# Mutating a nanobody against a Tessaracoccus DUF2218 protein

A tryptophan sits in a loop of the target, a DUF2218 domain-containing protein from Tessaracoccus, just after a pair of arginines. The binder, a nanobody, covers this loop and the neighboring helices.

Target sequence: MNLGDPNSLSSVASVTTERPGRYGKQLVSHMSRRWGGDWSADTESGWIQLGETGRAEITAETDTLVMQVFAPDAETITRLEGAVGRHLVRFGAKDELTVAWTRDDDIPGTQQRWDDPEPEHDREHRPGGPSVS

Starting nanobody: QVQLQESGGGLVQPGGSLRLSCAASGLTLSNVIISWYRQAPGKERELVATTFVDFGLTQYADSVKGRFTISRDNAKNTVSLQMNSLKPEDTAVYYCNLDKFIDLDSIEYWGQGTQVTVSS

Co-folded model of the target and the binder:
Amino acid sequence: MNLGDPNSLSSVASVTTERPGRYGKQLVSHMSRRWGGDWSADTESGWIQLGETGRAEITAETDTLVMQVFAPDAETITRLEGAVGRHLVRFGAKDELTVAWTRDDDIPGTQQRWDDPEPEHDREHRPGGPSVS
Amino acid sequence: QVQLQESGGGLVQPGGSLRLSCAASGLTLSNVIISWYRQAPGKERELVATTFVDFGLTQYADSVKGRFTISRDNAKNTVSLQMNSLKPEDTAVYYCNLDKFIDLDSIEYWGQGTQVTVSS
Repeated sequence: MNLGDPNSLSSVASVTTERPGRYGKQLVSHMSRRWGGDWSADTESGWIQLGETGRAEITAETDTLVMQVFAPDAETITRLEGAVGRHLVRFGAKDELTVAWTRDDDIPGTQQRWDDPEPEHDREHRPGGPSVS
Repeated sequence: QVQLQESGGGLVQPGGSLRLSCAASGLTLSNVIISWYRQAPGKERELVATTFVDFGLTQYADSVKGRFTISRDNAKNTVSLQMNSLKPEDTAVYYCNLDKFIDLDSIEYWGQGTQVTVSS
């Protein structure tokens, strides 16, 4: 929780969807199981503790799921963007969700898409050129 | 069929080290959260370490911070828990937990556990 930390960085994504409350609840309920978070049906919003110093705040609005992440440094913000965004687009693959993050500093935010390829290790097992041994 | 198998437990003296491994079969370690839990006799199971595998977001229980390290070996499809500076209170059965996301839901898998005993 980044209570009152004036040096915290943030990034925000607004995701268009017909089911923002459903996605918000599922995302928070799943990602908060380990070390903290809560979803309020009354406000259709919640929060998630992410790693040692990170936090996400998730809010369902009309036709939009708003996600904001907070961390003390740029590397951590980028990791939180990835973790939250990847989880959402996997939950929402049938709705073809995409996530684009906007940073509160000059660094461009990342993007996650429902059709993103599998993680890096698959690409390392298939390098661009064969090596015969 | 998905299975998790822990290994690496055993008997060790205080101050020693052990490395636990959790091998997954039937799925790849992508879009998963991997956690290690432990349960000592007569106590409730407690979360020890967790990682969002693809993003390196890792969190530890206060009681193990600085002594335990969770890591990933993609070539072996395993997640490991390096346990250093072991104490008698670390004695427990250690369980691997894997939580994989699918289409507005998630599926949780558990290993059978591996015993860690720290005694002088």

All structures here are computed, as is every verdict on whether a mutation strengthens, weakens or maintains binding; nothing is measured. Numbering runs sequentially along each chain and follows no antibody scheme. Each trial mutates the nanobody and is compared with the parent sequence, the best design so far.

## Where CDR2 and CDR3 meet the helices

The first trial pairs L57I in CDR2 with D103P in CDR3, and the design ranks better. L57 lies against the target's R79 and L80; isoleucine keeps both and also reaches W35 and L50. At position 103, a salt bridge to the target's K94 gives way to proline resting on A93. Better nonpolar packing or a stiffer loop could be responsible, but neither mutation can be credited alone. Both enter the parent sequence.

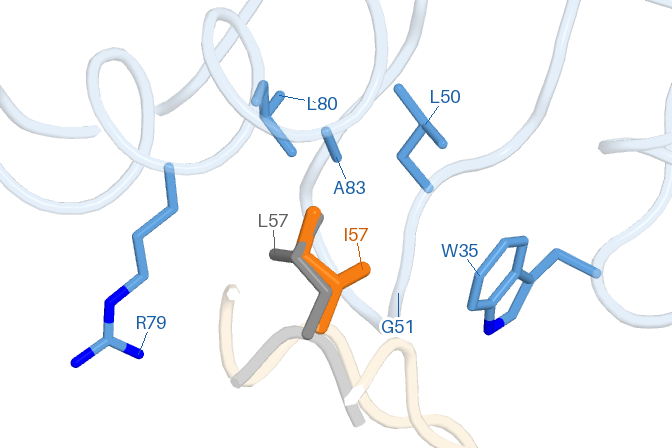
L57I near the target's W35, L50, R79 and L80, with the old side chain gray, the new one orange and target residues blue. Only one of the repeated predictions is pictured each time, with dashes for its possible hydrogen bonds; a bond that most other predictions lack is treated as absent in the text.

## The target's arginines and acidic tail

With N31R in CDR1, the modelled interaction gets weaker. The asparagine hydrogen-bonds to the target's R86 and E118. Arginine gives up those bonds for one to the backbone of P117 and brings its positive charge close to R86. Repulsion is a likely cause, and N31 stays.

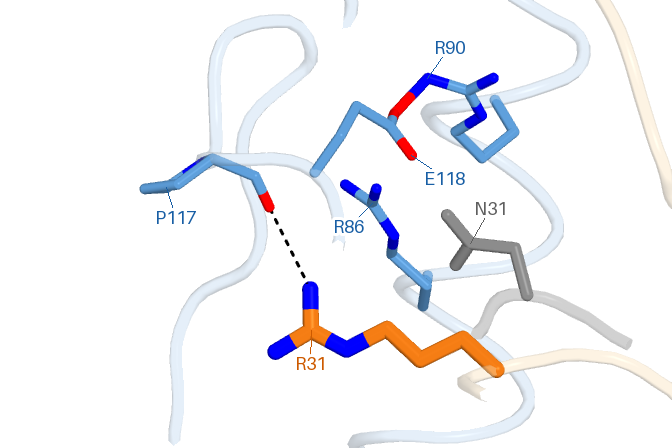
N31R beside the target's R86, R90, P117 and E118.

Together, S30R in CDR1 and S106D in CDR3 are predicted to destabilize the complex greatly. Position 30 touches the target's P119 before and after, while position 106 trades contact with the target's H30 for a salt bridge to R33. The nanobody's L104 also loses its backbone bond to the target's F91. A new salt bridge evidently guarantees no gain, though the blame cannot be divided. Both mutations are dropped.

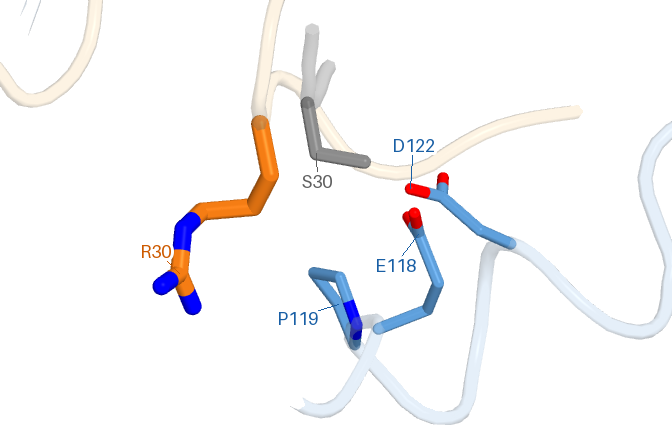
S30R by the target's E118, P119 and D122.

D99Y, in CDR3, ranks far worse. The aspartate forms salt bridges with the target's R33 and R34, whereas tyrosine only leans on R33 and hydrogen-bonds to it. A bulky neutral ring seems a poor replacement for a negative charge beside these arginines, so D99 remains.

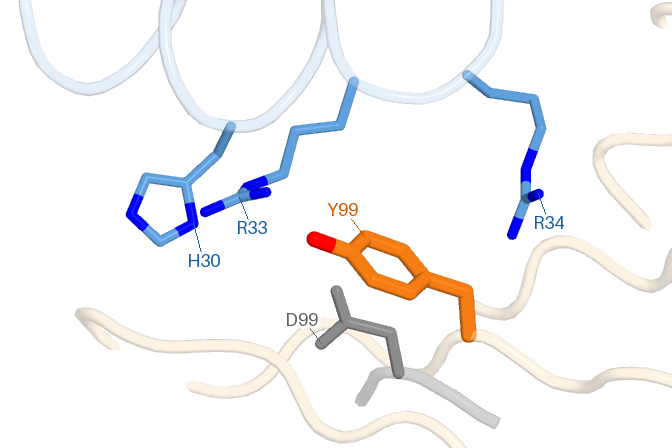
D99Y with the target's H30, R33 and R34.

## The target's L50–L80 patch and the rim at P119

The modelled interaction weakens with I57F. Phenylalanine still meets the target's L50, R79 and L80, but touches A83 in place of W35, and the nanobody's nearby F52 loses contact with the target's M31. The ring may be too large to fit without disturbing its neighbors. Isoleucine is kept.

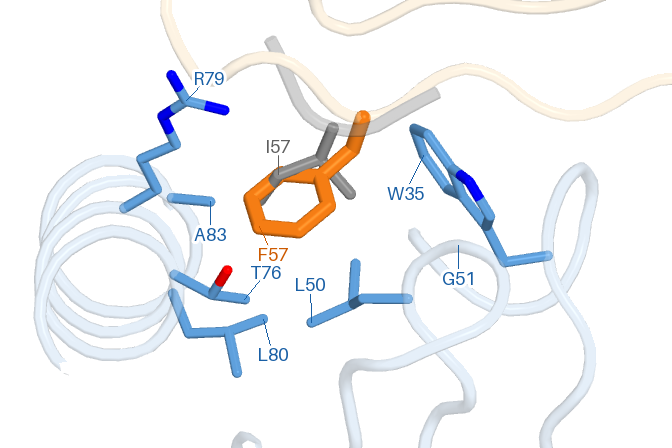
I57F among the target's W35, L50, R79, L80 and A83.

S30H leaves the ranking about the same. Histidine rests against the target's P119 just as serine does, so the extra bulk appears to add nothing useful. The parent sequence keeps its serine.

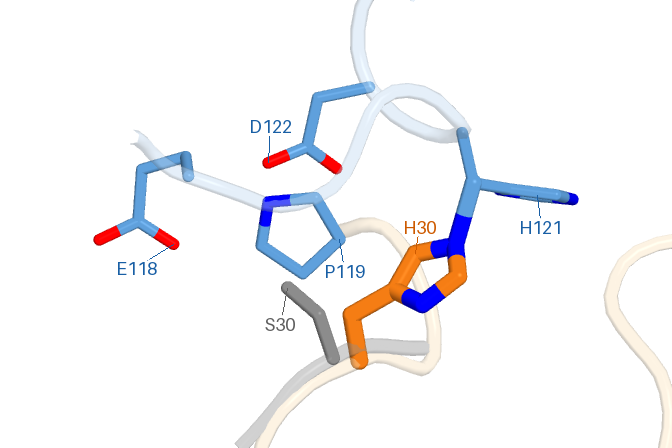
S30H near the target's E118, P119, H121 and D122.

For I57W, the prediction is a much less stable complex. The tryptophan variant cannot be placed reliably, so there are no new contacts to compare with isoleucine's. Crowding would fit the phenylalanine result, but remains a guess. The mutation is discarded.

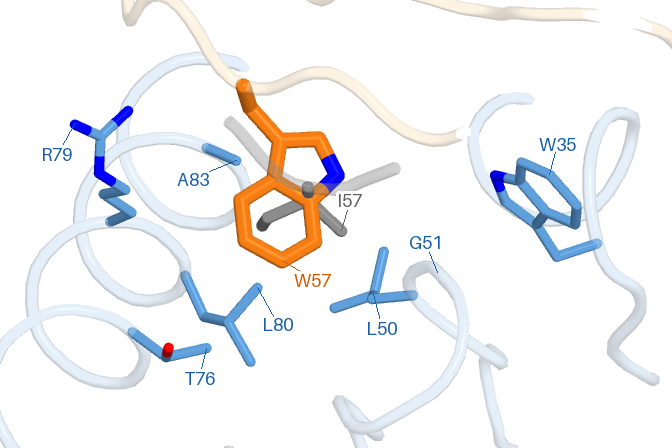
I57W with the target's W35, L50, R79 and L80.

Combining T28K in CDR1 with I57M makes the modelled interaction far weaker. T28 lies against the target's H121, while lysine only grazes E120. Methionine, like phenylalanine, exchanges the target's W35 for A83. This is consistent with a preference for a compact side chain at 57, but the lysine could also be at fault. Neither is retained.

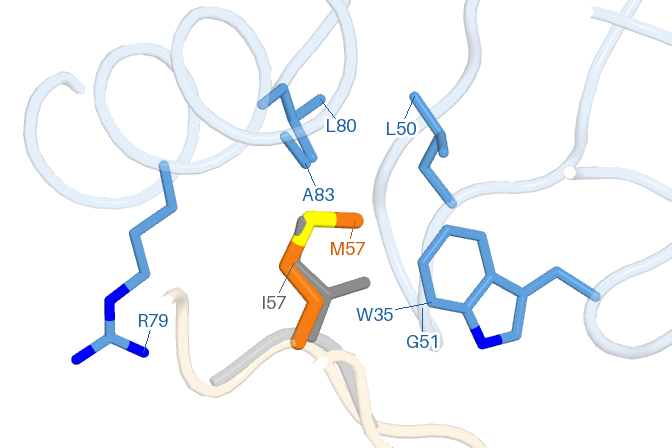
I57M amid the target's W35, L50, R79, L80 and A83.

## CDR1 facing the target's R86 and R90

N31D is predicted to stabilize the complex. Where asparagine hydrogen-bonds to the target's R86 and E118, aspartate lies against R86 and R90 and forms salt bridges with both. These gains apparently outweigh having the like-charged E118 close by. D31 joins the parent sequence.

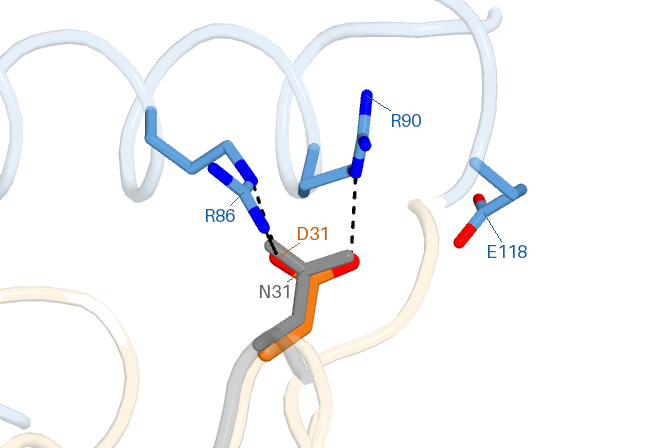
N31D near the target's R86, R90 and E118.

D31I ranks better than this new parent. The salt bridges disappear, but so does the unfavorable pairing with the target's E118. Isoleucine still nestles against R86 and R90, and the nanobody's backbone at both 30 and 31 now hydrogen-bonds to R90. Arginine has a hydrocarbon stem and a flat face that can accommodate a nonpolar partner. Across the variants at 31, the inference is that negative charge beats positive, yet uncharged packing suits this mixed-charge spot better still. I31 is carried forward.

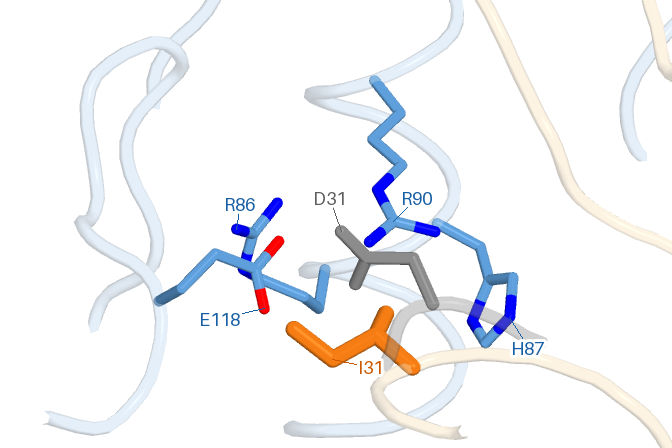
D31I with the target's R86, H87, R90 and E118.

## Around the target's R34 and H87

With D99E, predicted stability is essentially unchanged. The longer glutamate keeps the salt bridge to the target's R34, loses the one to R33 and hydrogen-bonds to the target's H30. Set beside the tyrosine result, this suggests that an acid reaching R34 matters more than its exact length. D99 stays.

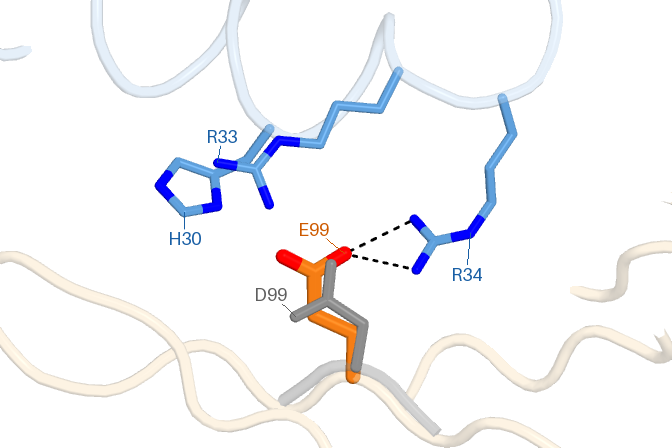
D99E beside the target's H30, R33 and R34.

V32A in CDR1 and I107V in CDR3, made together, rank worse. V32 only brushes the target's H87 and R90, alanine brushes H87 alone, and neither residue at 107 makes lasting contact. These direct contacts explain little. The backbone bonds from the nanobody's S30 and I31 to R90 vanish, however, so one or both side chains may support loop shape. The pair is set aside.

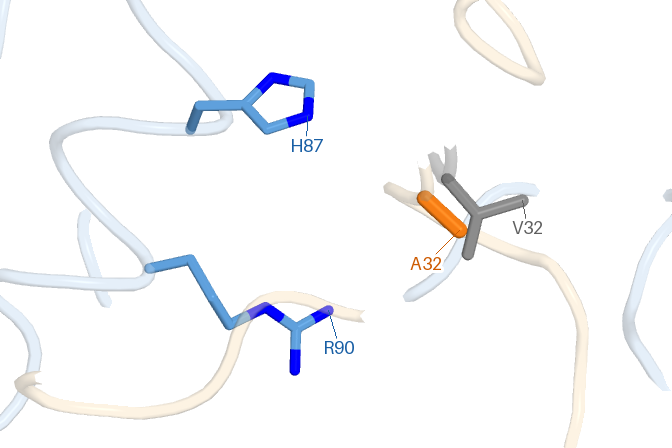
V32A near the target's H87 and R90.

The modelled interaction holds steady with E108T in CDR3. Glutamate's salt bridge to the target's R34 is lost, and threonine hardly reaches R33. That bridge seems dispensable, perhaps because the nanobody's D99 already pairs with R34. The parent sequence is unchanged.

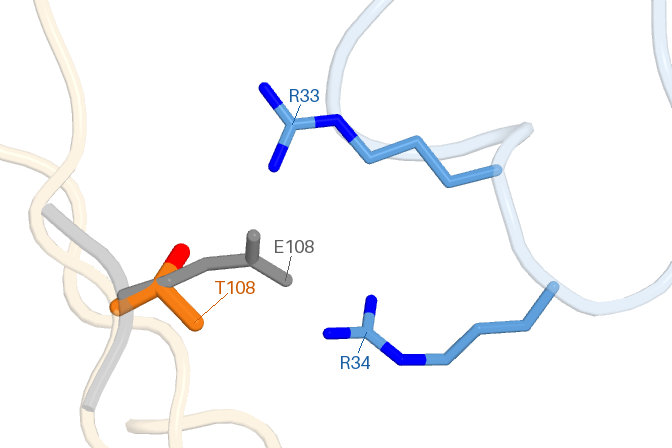
E108T by the target's R33 and R34.

F101Y, also in CDR3, is predicted to destabilize the complex severely. Phenylalanine sits among the target's H30, M31, H87, R90 and F91. Tyrosine loses M31 and gains a hydrogen bond to R90, while the nanobody's S30 and I31 lose their backbone bonds to that arginine. The added hydroxyl probably shifts the ring in a snug pocket and may compete with CDR1 for R90. F101 is retained.

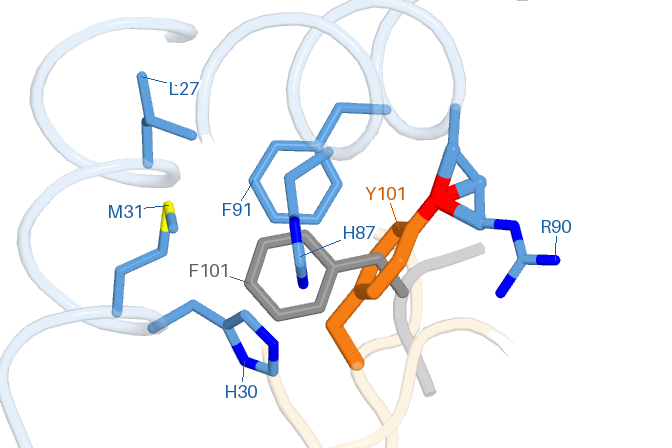
F101Y among the target's L27, H30, M31, H87, R90 and F91.

## The edges of the interface

S30A ranks about level with the parent sequence. Alanine cannot make serine's hydrogen bond to the target's E118, but it touches P119 and preserves the backbone bond to R90. As with histidine, the side chain seems to matter little, and S30 stays.

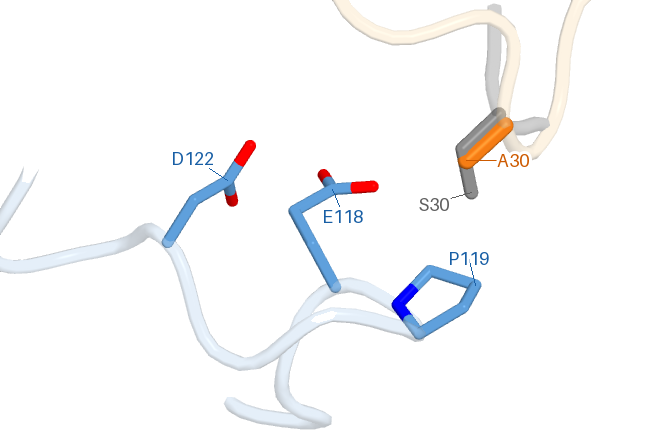
S30A beside the target's E118, P119 and D122.

Q59S in CDR2 has no clear effect on predicted stability. Serine packs less extensively against the target, losing that contact with G51, but still touches W35 and hydrogen-bonds to the G51 backbone. A short polar residue appears sufficient, though with no gain the glutamine remains.

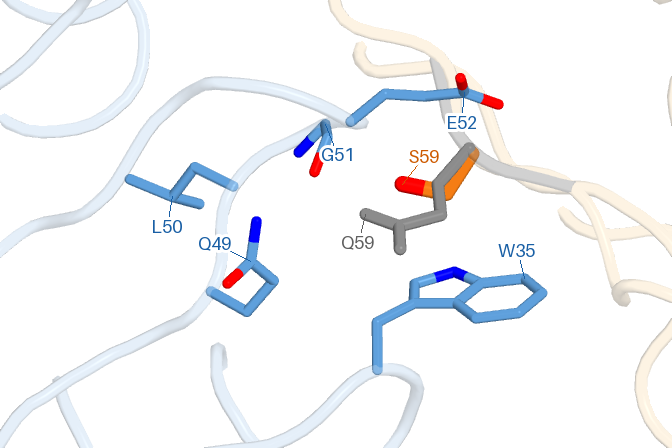
Q59S with the target's W35, L50, G51 and E52.

Y109F, at the end of CDR3, leaves the modelled interaction much as it was. Neither ring stays in contact with the target, which probably explains why the hydroxyl is not missed. The mutation is not adopted.

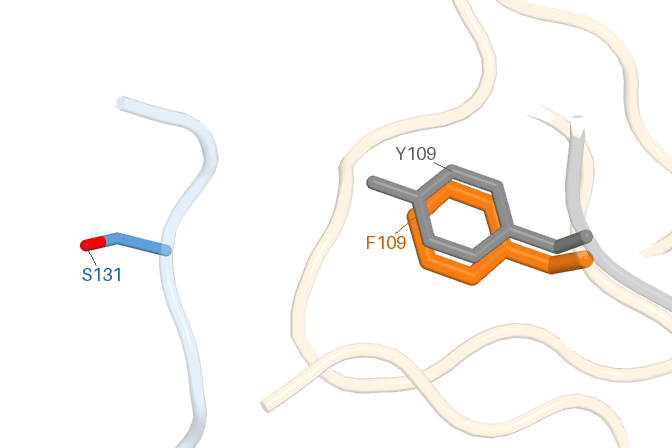
Y109F shown with the target's S131.

Y109I likewise ranks about the same. Isoleucine makes no lasting contact either, and shifts elsewhere, including loss of the salt bridge between the nanobody's E108 and the target's R34, have little net effect. Y109 is kept.

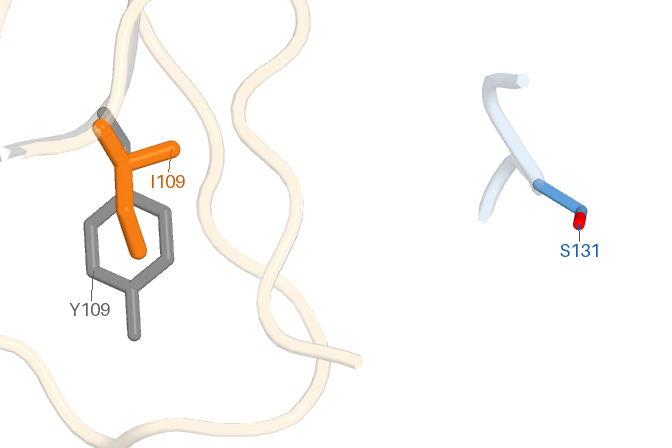
Y109I shown with the target's S131.

## The whole interface

The best design is the one from trial 10, carrying N31I (by way of aspartate), L57I and D103P. It ranks far better than the starting nanobody, and its interface is predicted with confidence.

Final nanobody: QVQLQESGGGLVQPGGSLRLSCAASGLTLSIVIISWYRQAPGKERELVATTFVDFGITQYADSVKGRFTISRDNAKNTVSLQMNSLKPEDTAVYYCNLDKFIPLDSIEYWGQGTQVTVSS

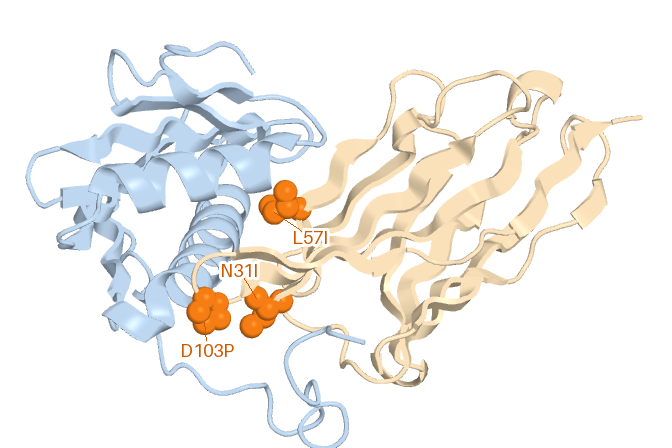
The final complex, with the target pale blue, the nanobody pale orange and side chains that differ from the start as orange spheres.

The predictions favor a binder with closely fitted nonpolar side chains and a well-placed acid. They favor phenylalanine at 101, in the pocket lined by the target's M31, H87 and F91, and isoleucine at 31, against the target's R86 and R90. Position 57 appears to need a compact aliphatic residue for the target's L50, R79 and L80; isoleucine does well here, although it is tested only together with proline at 103. Position 99 favors aspartate or glutamate facing the target's R34. The nanobody's F52 and F55 add further packing in the model, but are never varied.

Positions 30, 59, 108 and 109 tolerate the single substitutions tried. The predictions argue against positive charge at 31, aromatic rings at 57, tyrosine at 99 or 101, and trimming 32 and 107 together. Above all, they favor preserving the packing and backbone bonds around the target's R90 over adding a polar contact that disturbs them.